Target, adenine methyltransferase from Haloferacales (possibly one domain of it): MANESEDVDVGDSTATDGGSVLQGHRQETEDNEYATPPEIWRPLARATGGFDVDPASGAEPVSIAPIRYTEAEDGLSKAWEGSVFLNPPWSSNGDGSAKETWLRKARNEANRAKVDVVVVVLPADTSAHWFHDHVLAAEAVCLVGPGRIPFVGEDRNPSFQLAVAAFGDVDRDLVDALETLGAVIRGHTVVDDTTQASLGAIDEASTVSGGDRR
Starting binder, a minibinder of 63 residues: RINIYDDYDITLEEQIEFLQELLNGDDEDEDLDPNSPEYQERRERRDRWGKFFYKNQIEPRLQ

Modelled complex:
């Protein structure tokens, strides 16, 4: 593997989806258990008043939320409440499909009345389908930077290109906290009747109530 | 086994300062009436979570 930052597929050979055990050494990404740096979650906790649920918690004894679900407890199967901090699995076992599953869950939970907000930490894979389908649909997206925040792991301390997505009730305090981490995109494409009204002469003509001149 | 949060070189003093900022800092937005139920609920939430944070992140280090 030439360099890690490229993540370029070197498998123009007939090898499978990668060099897993191809030369008798493991891919280093099998162990992707990195706790989110406090530099990231502290400003977010100040803005939300803390986190109630950590649904994809690591096995470490320390959690930032009083309700935590580890892999064994399966946070995807739970109903979430309040303010949620989600650092989902990023591993190759959970390629885009795991992130998409967690993001769909996060969006669904954020629409429930008992959930105030779901804050999700993810790699900034801007070309991924799950990024376009879910991250860019978030109420706010922070592109973390400039610079990268290192994560501490057992074998290495990688620095990731990060995005933080917030779904649900995103208030000014949360936007301000996200702005301390990077550039924030407040994104909601509004399709209003004026845009549809470029076709609207047909619609208004067909509408009986449209007989009203004013 | 390593406590990963301790590996981020966070001092006890930094943890205490964070907790103080959380508990003393309210919404910087002045739109919310301090006597409203919404404001009171936000304060109570910060207090509950602050207790949780103290017990999990600060108290063990005091020994």
């Amino acid at each position: 593997m030439a360099n890690e930052s490229e993540d370029v597929d070197v498998g123009d050979s007939t090898a499978t989806d990668g060099g897993s055990v191809l030369q008798g050494h493991r891919q280093e990404t099998e162990d992707n258990e990195y706790a989110t740096p406090p530099e990231i979650w502290r400003p977010l906790a100040r803005a939300t008043g803390g986190f109630d649920v950590d649904p994809a918690s690591g096995a470490e004894p320390v959690s930032i939320a009083p309700i935590r679900y580890t892999e064994a407890e399966d946070g995807l199967s739970k109903a979430w409440e309040g303010s949620v901090f989600l650092n989902p699995p990023w591993s190759s076992n959970g390629d885009g499909s795991a992130k998409e599953t967690w993001l769909r869950k996060a969006r669904n939970e954020a629409n429930r009345a008992k959930v105030d907000v779901v804050v999700v930490v993810l790699p900034a894979d801007t070309s991924a389908h799950w990024f376009h389908d879910h991250v860019l649909a978030a109420e706010a997206v922070c592109l973390v930077g400039p610079g990268r925040i290192p994560f501490v792991g057992e074998d290495r301390n990688p620095s990731f290109q990060l995005a933080v997505a917030a779904f649900g009730d995103v208030d000014r305090d949360l936007v301000d906290a996200l702005e301390t981490l990077g550039a924030v995109i407040r994104g909601h494409t509004v399709v209003d009747d004026t845009t549809q009204a470029s076709l609207g002469a047909i619609d208004e003509a067909s509408t009986v109530s449209g007989g009203d001149r004013r | 086994r390593i406590n990963i949060y301790d590996d981020y070189d966070i001092t006890l003093e930094e943890q205490i300062e964070f907790l103080q900022e959380l508990l003393n800092g309210d919404d910087e937005d002045e739109d919310l009436d301090p006597n409203s139920p919404e404001y009171q609920e936000r304060r109570e939430r910060r207090d509950r979570w602050g207790k949780f944070f103290y017990k999990n992140q600060i108290e063990p280090r005091l020994q």

The site on the target combines a helix carrying Pro38, Glu39, Trp41, Arg42, Ala45 and Arg46 with nearby loops: Gly49 to Phe51, Pro61 to Pro66, and a stretch around Asp171 and Asp173. It therefore offers greasy surface, positive charge and negative charge side by side. The starting binder meets it with an N-terminal loop, a first helix and a long third helix. All structures and outcomes in this document are computational predictions, not laboratory measurements. Each candidate is compared with the current lead, the best design so far.

Q: The first candidate makes two substitutions on the binder's helix 3: arginine 45 to leucine and phenylalanine 52 to histidine. Arg45 forms a salt bridge with target Asp52 and hydrogen bonds with Ser83 and the backbone of Thr48 and Gly50. Phe52 packs against target Ile64, Ala65 and Pro66. What happens?

A: The candidate ranks far worse, and the starting design stays the current lead. The model finds no placement it can trust, so there are no new contacts to read. Leucine cannot replace arginine's charge, which may be part of the cost, but the two changes are not separated.

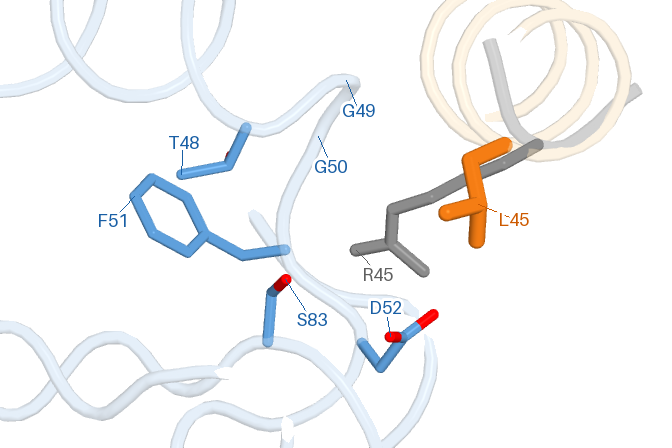
Arginine 45 to leucine in close-up, old side chain gray and new one orange, with target residues including Thr48, Gly50, Asp52 and Ser83 in blue; the variant is laid onto the earlier pose. Each close-up shows one of several predicted models, with close polar atoms joined by dashes; some don't hold up in repeat predictions, and the text doesn't count them.

Q: Next, on helix 1, come phenylalanine 18 to leucine and asparagine 24 to lysine. Phe18 packs on target Trp41, Arg42 and Arg46, while Asn24 has no steady contact. Does the pair help?

A: It is strongly disfavored by the calculation and is not carried forward. Again the predicted pose is too uncertain to interpret. Losing an aromatic ring beside Trp41 and two arginines is a plausible reason, though lysine 24 came along too.

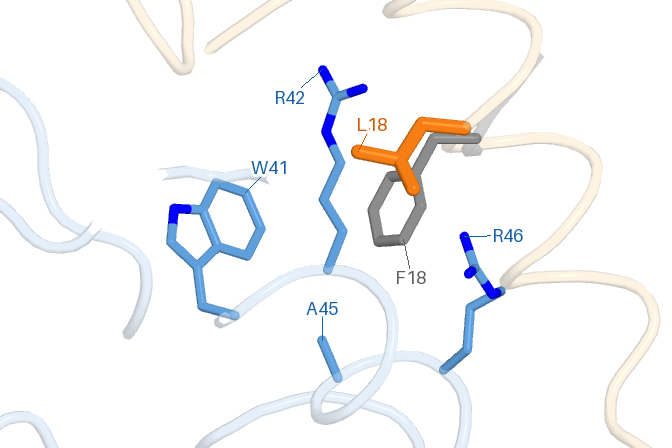
Phenylalanine 18 to leucine near target Trp41, Arg42, Ala45 and Arg46, with the variant laid onto the earlier pose.

Q: What if aspartate 7 in the N-terminal loop, which only grazes target Val152, goes to tryptophan, while arginine 45 goes to glycine? Arg45 still has its salt bridge with Asp52 and its hydrogen bonds to Ser83 and the backbone of Thr48 and Gly50.

A: This candidate is predicted to weaken binding greatly, so the current lead stands. No reliable pose emerges. Glycine has no side chain with which to keep arginine's polar contacts, which may contribute; the bulky tryptophan could matter as well.

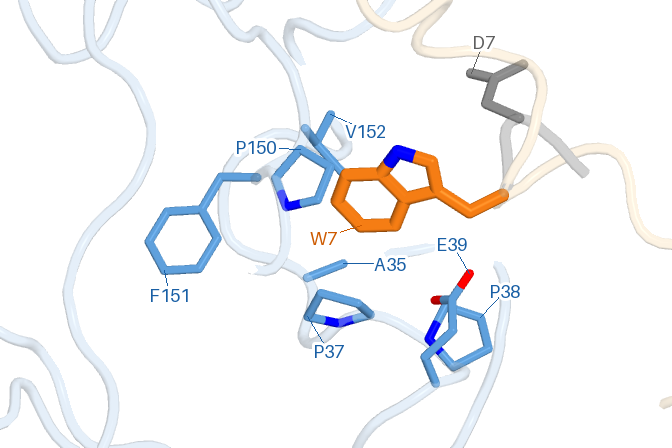
Aspartate 7 to tryptophan, with target residues including Ala35, Pro38, Phe151 and Val152.

Q: Another candidate pairs aspartate 7 to proline with tryptophan 49 to glutamine. Trp49, on helix 3, packs on target Ala45, Gly50 and Phe51 and hydrogen-bonds to the backbone of Phe51 and Ile64. Asp7 has only its slight touch on Val152. How does it fare?

A: In silico it underperforms the current lead by a wide margin and is dropped. The modelled complex is not dependable enough to show what replaces the old contacts. Glutamine is polar but not aromatic, perhaps a poor match for the surface around Phe51, although proline 7 may share the blame.

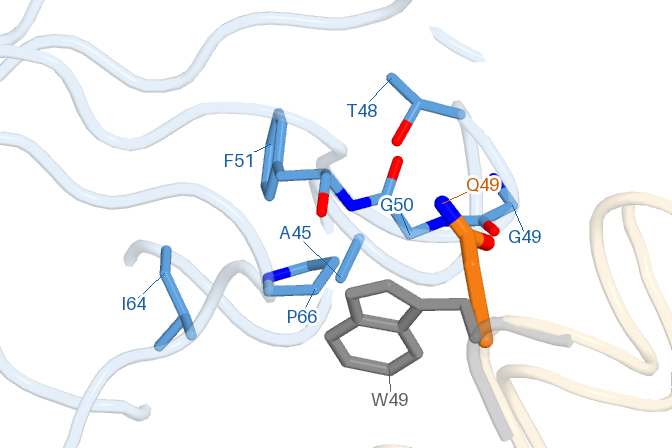
Tryptophan 49 to glutamine near target Ala45, Gly50, Phe51 and Ile64, with the variant laid onto the earlier pose.

Q: Two conservative substitutions on helix 3 follow: arginine 46 to lysine and phenylalanine 53 to tyrosine. The binder's Arg46 packs on target Gly49 and hydrogen-bonds to the backbone of the target's own Arg46; Phe53 packs on target Trp41. Is the chemistry close enough?

A: The pair is expected to hurt, and the lead is unchanged. Lys46 still packs on Gly49 but loses the hydrogen bond, and Tyr53 has only a faint contact with Trp41. The pose also shifts, costing contacts by binder Tyr5, Gln15 and Arg45. Lysine keeps the charge but has less capacity for hydrogen bonding, which may explain part of the loss.

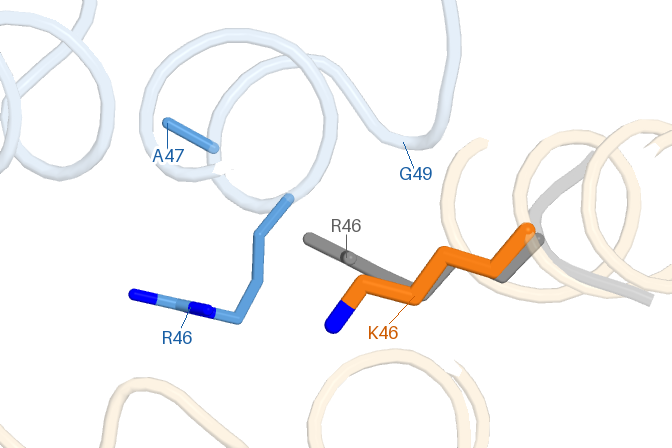
Arginine 46 to lysine beside target Arg46, Ala47 and Gly49.

Q: Now glutamine 15 on helix 1 becomes asparagine, and tryptophan 49 becomes tyrosine. Gln15 hydrogen-bonds to target Arg42; Trp49 has its packing on Ala45, Gly50 and Phe51 and its hydrogen bonds to the backbone of Phe51 and Ile64. Which way does this go?

A: The calculation favors it, and this candidate becomes the current lead. Asn15 keeps the bond to Arg42. Tyr49 keeps the packing, adds Pro66 and retains the hydrogen bond to the backbone of Ile64, though not the one to Phe51. Tyrosine is both aromatic and polar, which seems to suit this spot, but the gain belongs to the pair.

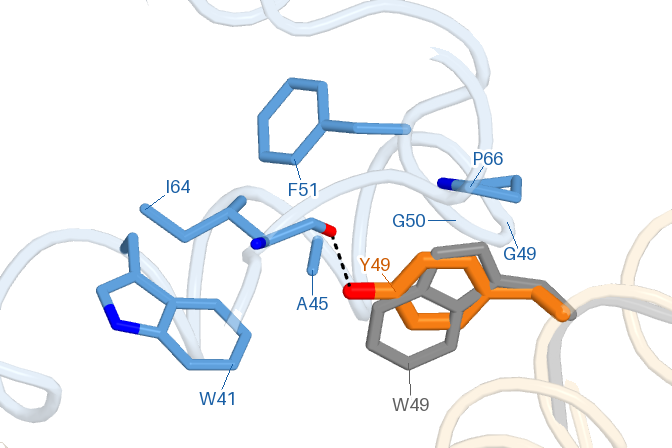
Tryptophan 49 to tyrosine among target Ala45, Gly50, Phe51, Ile64 and Pro66.

Q: A single substitution comes next: glutamine 57 to tyrosine, near the end of helix 3. Gln57 packs on target Trp41 and Val62 and hydrogen-bonds to Arg42. Is an aromatic residue better here?

A: Yes, by prediction: it outperforms the current lead in silico and replaces it. Tyr57 still packs on Trp41 and Val62, and exchanges the bond to Arg42 for one to the backbone of Ser63. An aromatic ring probably suits these nonpolar neighbors better than an amide does. Since nothing else changed, the improvement can be assigned to this position.

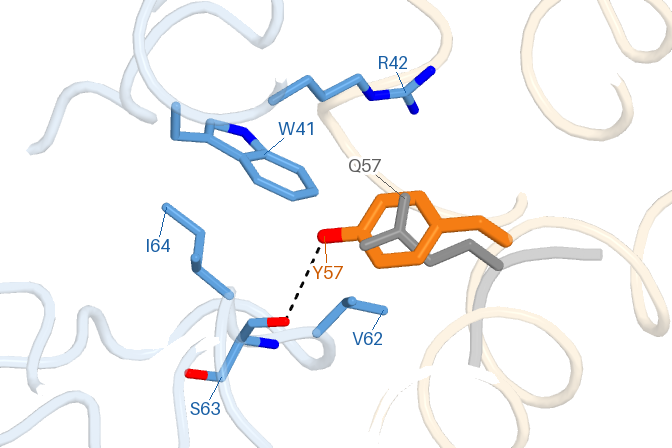
Glutamine 57 to tyrosine near target Trp41, Arg42, Val62 and Ser63.

Q: Can two positions be trimmed to serine? Asparagine 3 in the N-terminal loop brushes target Val62, and glutamate 21 on helix 1 packs on target Arg46. Both go to serine.

A: The double substitution ranks far worse, so it is set aside. Ser3 touches Val62 as lightly as before, while Ser21 hardly reaches Arg46. The pose moves, and binder Asp26 loses its packing on target Asp173. Removing a negative charge near an arginine is a likely cost, yet these contacts do not fully explain so large a drop.

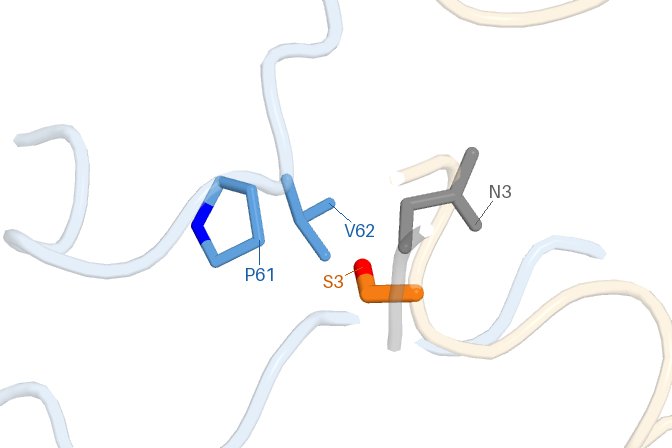
Asparagine 3 to serine near target Pro61 and Val62.

Q: Two aromatic residues now turn aliphatic: phenylalanine 18 to leucine and phenylalanine 53 to leucine. In the current lead, Phe18 packs on target Arg42, and Phe53 packs on Trp41 and Arg42. Does leucine serve as well?

A: Binding is predicted to weaken severely, and the lead stays in place. Leu18 packs on Arg42 and Arg46, but Leu53 scarcely meets Trp41. New salt bridges from binder Glu14 and Glu21 to target Arg42 and Arg46 do not rescue the candidate, and Ile4 and Tyr5 lose contacts. The missing aromatic rings are a reasonable suspect, with the two positions not separated here.

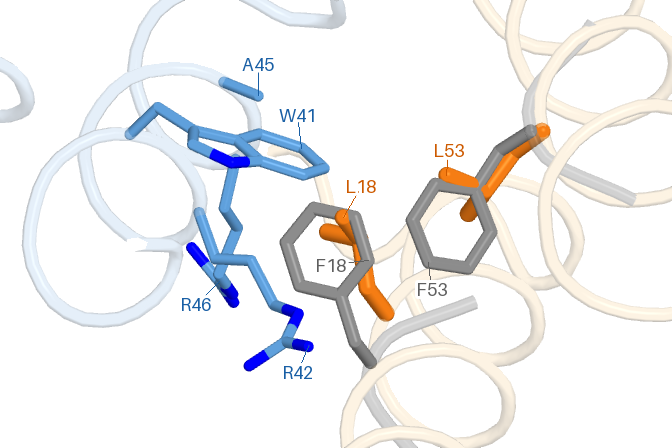
Phenylalanine 18 and phenylalanine 53, both to leucine, near target Trp41, Arg42, Ala45 and Arg46.

Q: What about glutamate 28 to aspartate on helix 2, together with tyrosine 49 to isoleucine? Glu28 packs on target Asp171 and Asp173 despite their like charge, and hydrogen-bonds to the backbone of Arg172. Tyr49 packs on Ala45, Gly50, Phe51 and Pro66 and bonds to the backbone of Ile64.

A: The calculation strongly disfavors the pair, and it goes no further. It gives no pose worth reading in detail. Isoleucine is neither aromatic nor able to hydrogen-bond through its side chain, a probable handicap at position 49, but the shorter acid at 28 may also matter.

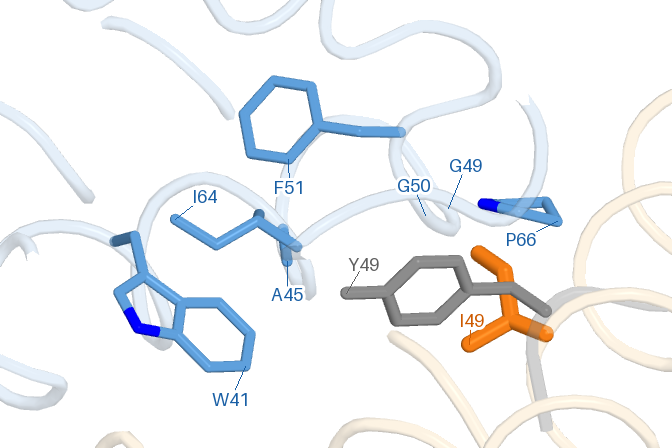
Tyrosine 49 to isoleucine near target Ala45, Phe51, Ile64 and Pro66, with the variant laid onto the earlier pose.

Q: Consider glutamate 14 to arginine on helix 1 with phenylalanine 52 to tyrosine on helix 3. Glu14 lies at the edge of target Arg42; Phe52 packs on Ile64, Ala65 and Pro66. Do the reversed charge and added hydroxyl pay?

A: This candidate ranks worse than the current lead, which is kept. Tyr52 gains hydrogen bonds to the backbone of Ser63 and Ala65 but no longer packs on Ile64. Arg14 stays at the edge of Arg42, and Ile4, Tyr5 and Asp7 lose contacts. Placing positive charge near a target arginine may be unhelpful, though the two effects cannot be told apart.

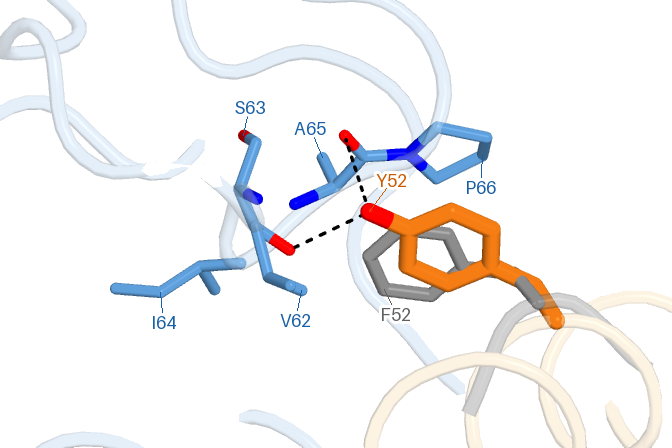
Phenylalanine 52 to tyrosine near target Ser63, Ile64, Ala65 and Pro66.

Q: Two loop positions change at once: isoleucine 10 to lysine and aspartate 26 to threonine. Ile10 packs on target Pro38. Asp26 forms a salt bridge with target Arg46 but also packs on Asp173, which has the same charge. What is the balance?

A: The pair is predicted to strengthen binding and becomes the current lead. Lys10 still packs on Pro38 and adds a salt bridge with Glu39. Thr26 packs on Asp173 and hydrogen-bonds to it, at the price of the bridge to Arg46, and Tyr5 and Tyr8 lose some packing. Better charge matching is the likely theme, with credit shared between the two.

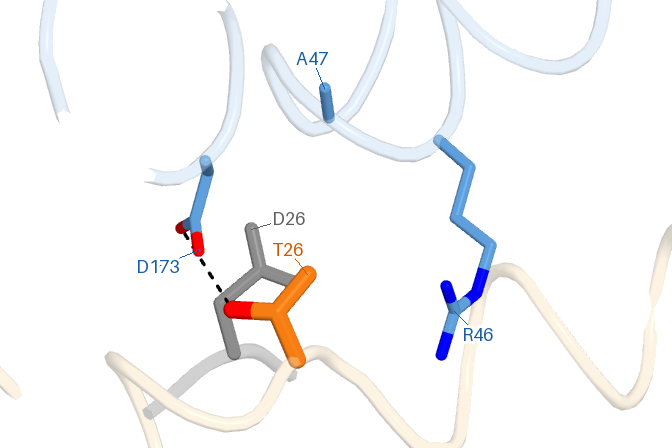
Aspartate 26 to threonine near target Arg46, Ala47 and Asp173.

Q: Phenylalanine 18 to leucine is now tried alone, with Phe18 packing on target Arg42. What does the isolated substitution show?

A: On its own it ranks far worse, and the lead does not change. Leu18 still packs on Arg42, and Glu21 even gains a salt bridge with target Arg46, while Leu22 loses Gly49. The contacts hardly account for the size of the drop; the lost aromatic ring beside an arginine is the simplest inference.

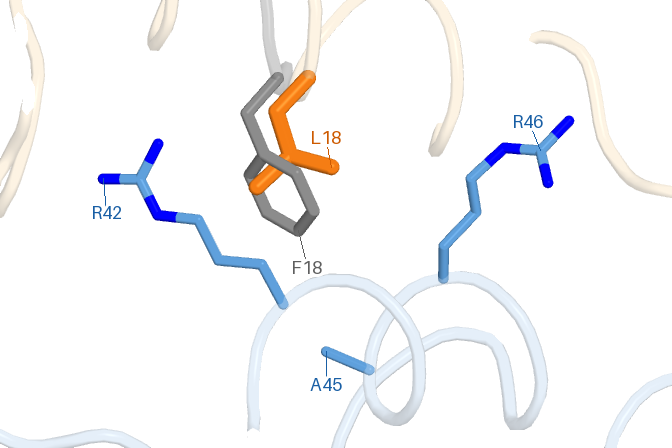
Phenylalanine 18 to leucine near target Arg42, Ala45 and Arg46.

Q: Do helix 3 residues without target contacts matter? The binder's glycine 50 goes to alanine and its lysine 55 to glutamate; neither old residue has a steady contact.

A: The candidate ranks about level with the current lead, which is retained. The new residues make no steady contact either. The pose does shift, with Leu22 and the binder's Arg46 leaving Gly49 as Glu21 and Leu22 pack on the target's Arg46. The lack of direct contact at both positions probably explains the flat result.

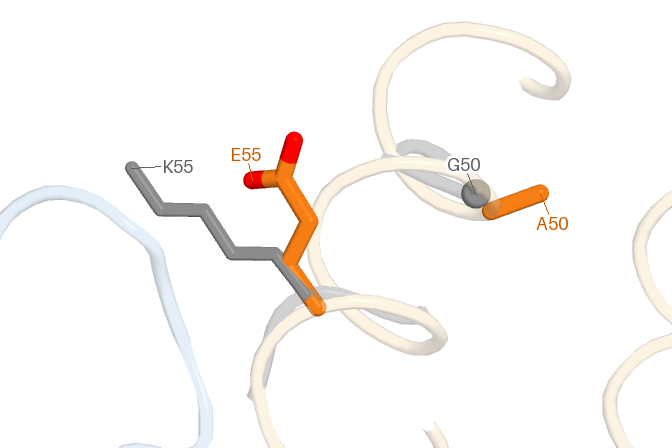
Glycine 50 to alanine and lysine 55 to glutamate, with no target residue close enough to be drawn.

Q: Phenylalanine 18 to leucine also appears with aspartate 27 to proline, on helix 2. Phe18 packs on target Arg42; Asp27 has no steady contact. Does the partner alter the picture?

A: The combination is expected to hurt badly and is not adopted. Leu18 again packs on Arg42, and Pro27 just grazes Asp173. The binder's Arg46 loses its contacts with target Arg46 and Gly49, despite a new salt bridge from Arg48 to Asp52. Loss of the ring at 18 is the likeliest cause, since that change alone also brought a large fall; proline's own effect stays unknown.

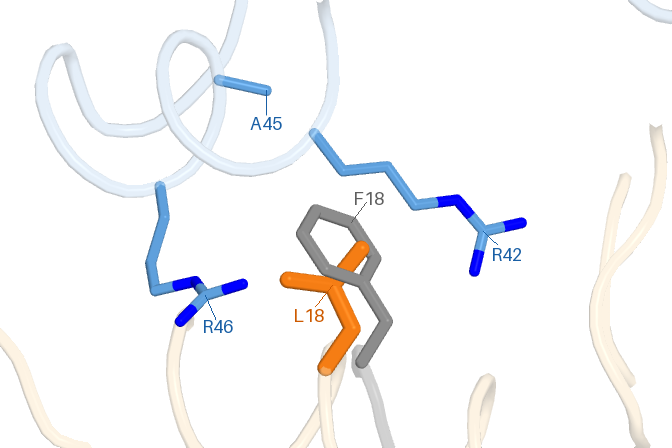
Phenylalanine 18 to leucine, from the candidate that also carries proline 27, near target Arg42, Ala45 and Arg46.

The best design overall is the one that gained Lys10 and Thr26, on top of Asn15, Tyr49 and Tyr57, and it is predicted to bind far better than the start: RINIYDDYDKTLEENIEFLQELLNGTDEDEDLDPNSPEYQERRERRDRYGKFFYKNYIEPRLQ

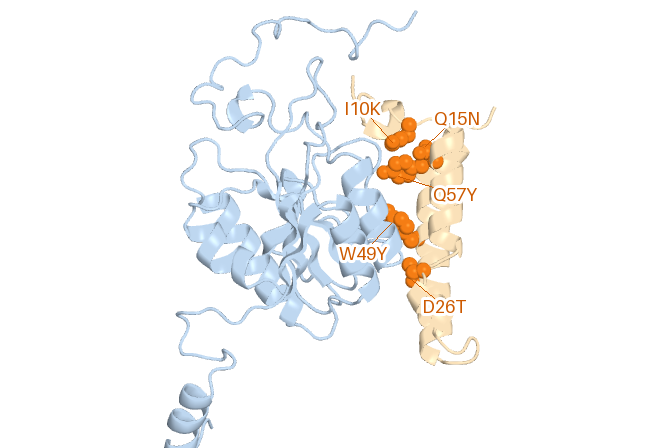
The whole final complex, target pale blue and binder pale orange, with the side chains that differ from the start shown as orange spheres.

Q: What does this target want from a binder?

A: The predictions favor aromatic side chains along the greasy part of the site. Position 18 should stay phenylalanine, the clearest warning here, because leucine fails even alone. Position 57 favors tyrosine over glutamine, also shown alone. At position 49, tyrosine arrived with a gain, whereas glutamine and isoleucine came with large losses, always beside another change. Phenylalanine at 52 and 53 looks worth keeping, though no substitution there was tested by itself.

Charge should match its surroundings. Lysine at 10 can pair with target Glu39, and threonine at 26 avoids setting an acid against Asp173, though the two were only tested together. Arginine at 45 and 46 seems valuable for its polar contacts around Thr48 and the target's Arg46; every replacement lost ground, but never in isolation. Asparagine at 15 keeps the hydrogen bond to target Arg42. Glutamate at 21, beside target Arg46, is best left alone until tested singly.

What to avoid, then, is trading the aromatic ring at 18 for an aliphatic chain and, with less certainty, doing so at 49 or 53, removing the arginines, or adding positive charge near target Arg42. Positions 50 and 55, which lack target contacts, appear tolerant and offer little to gain.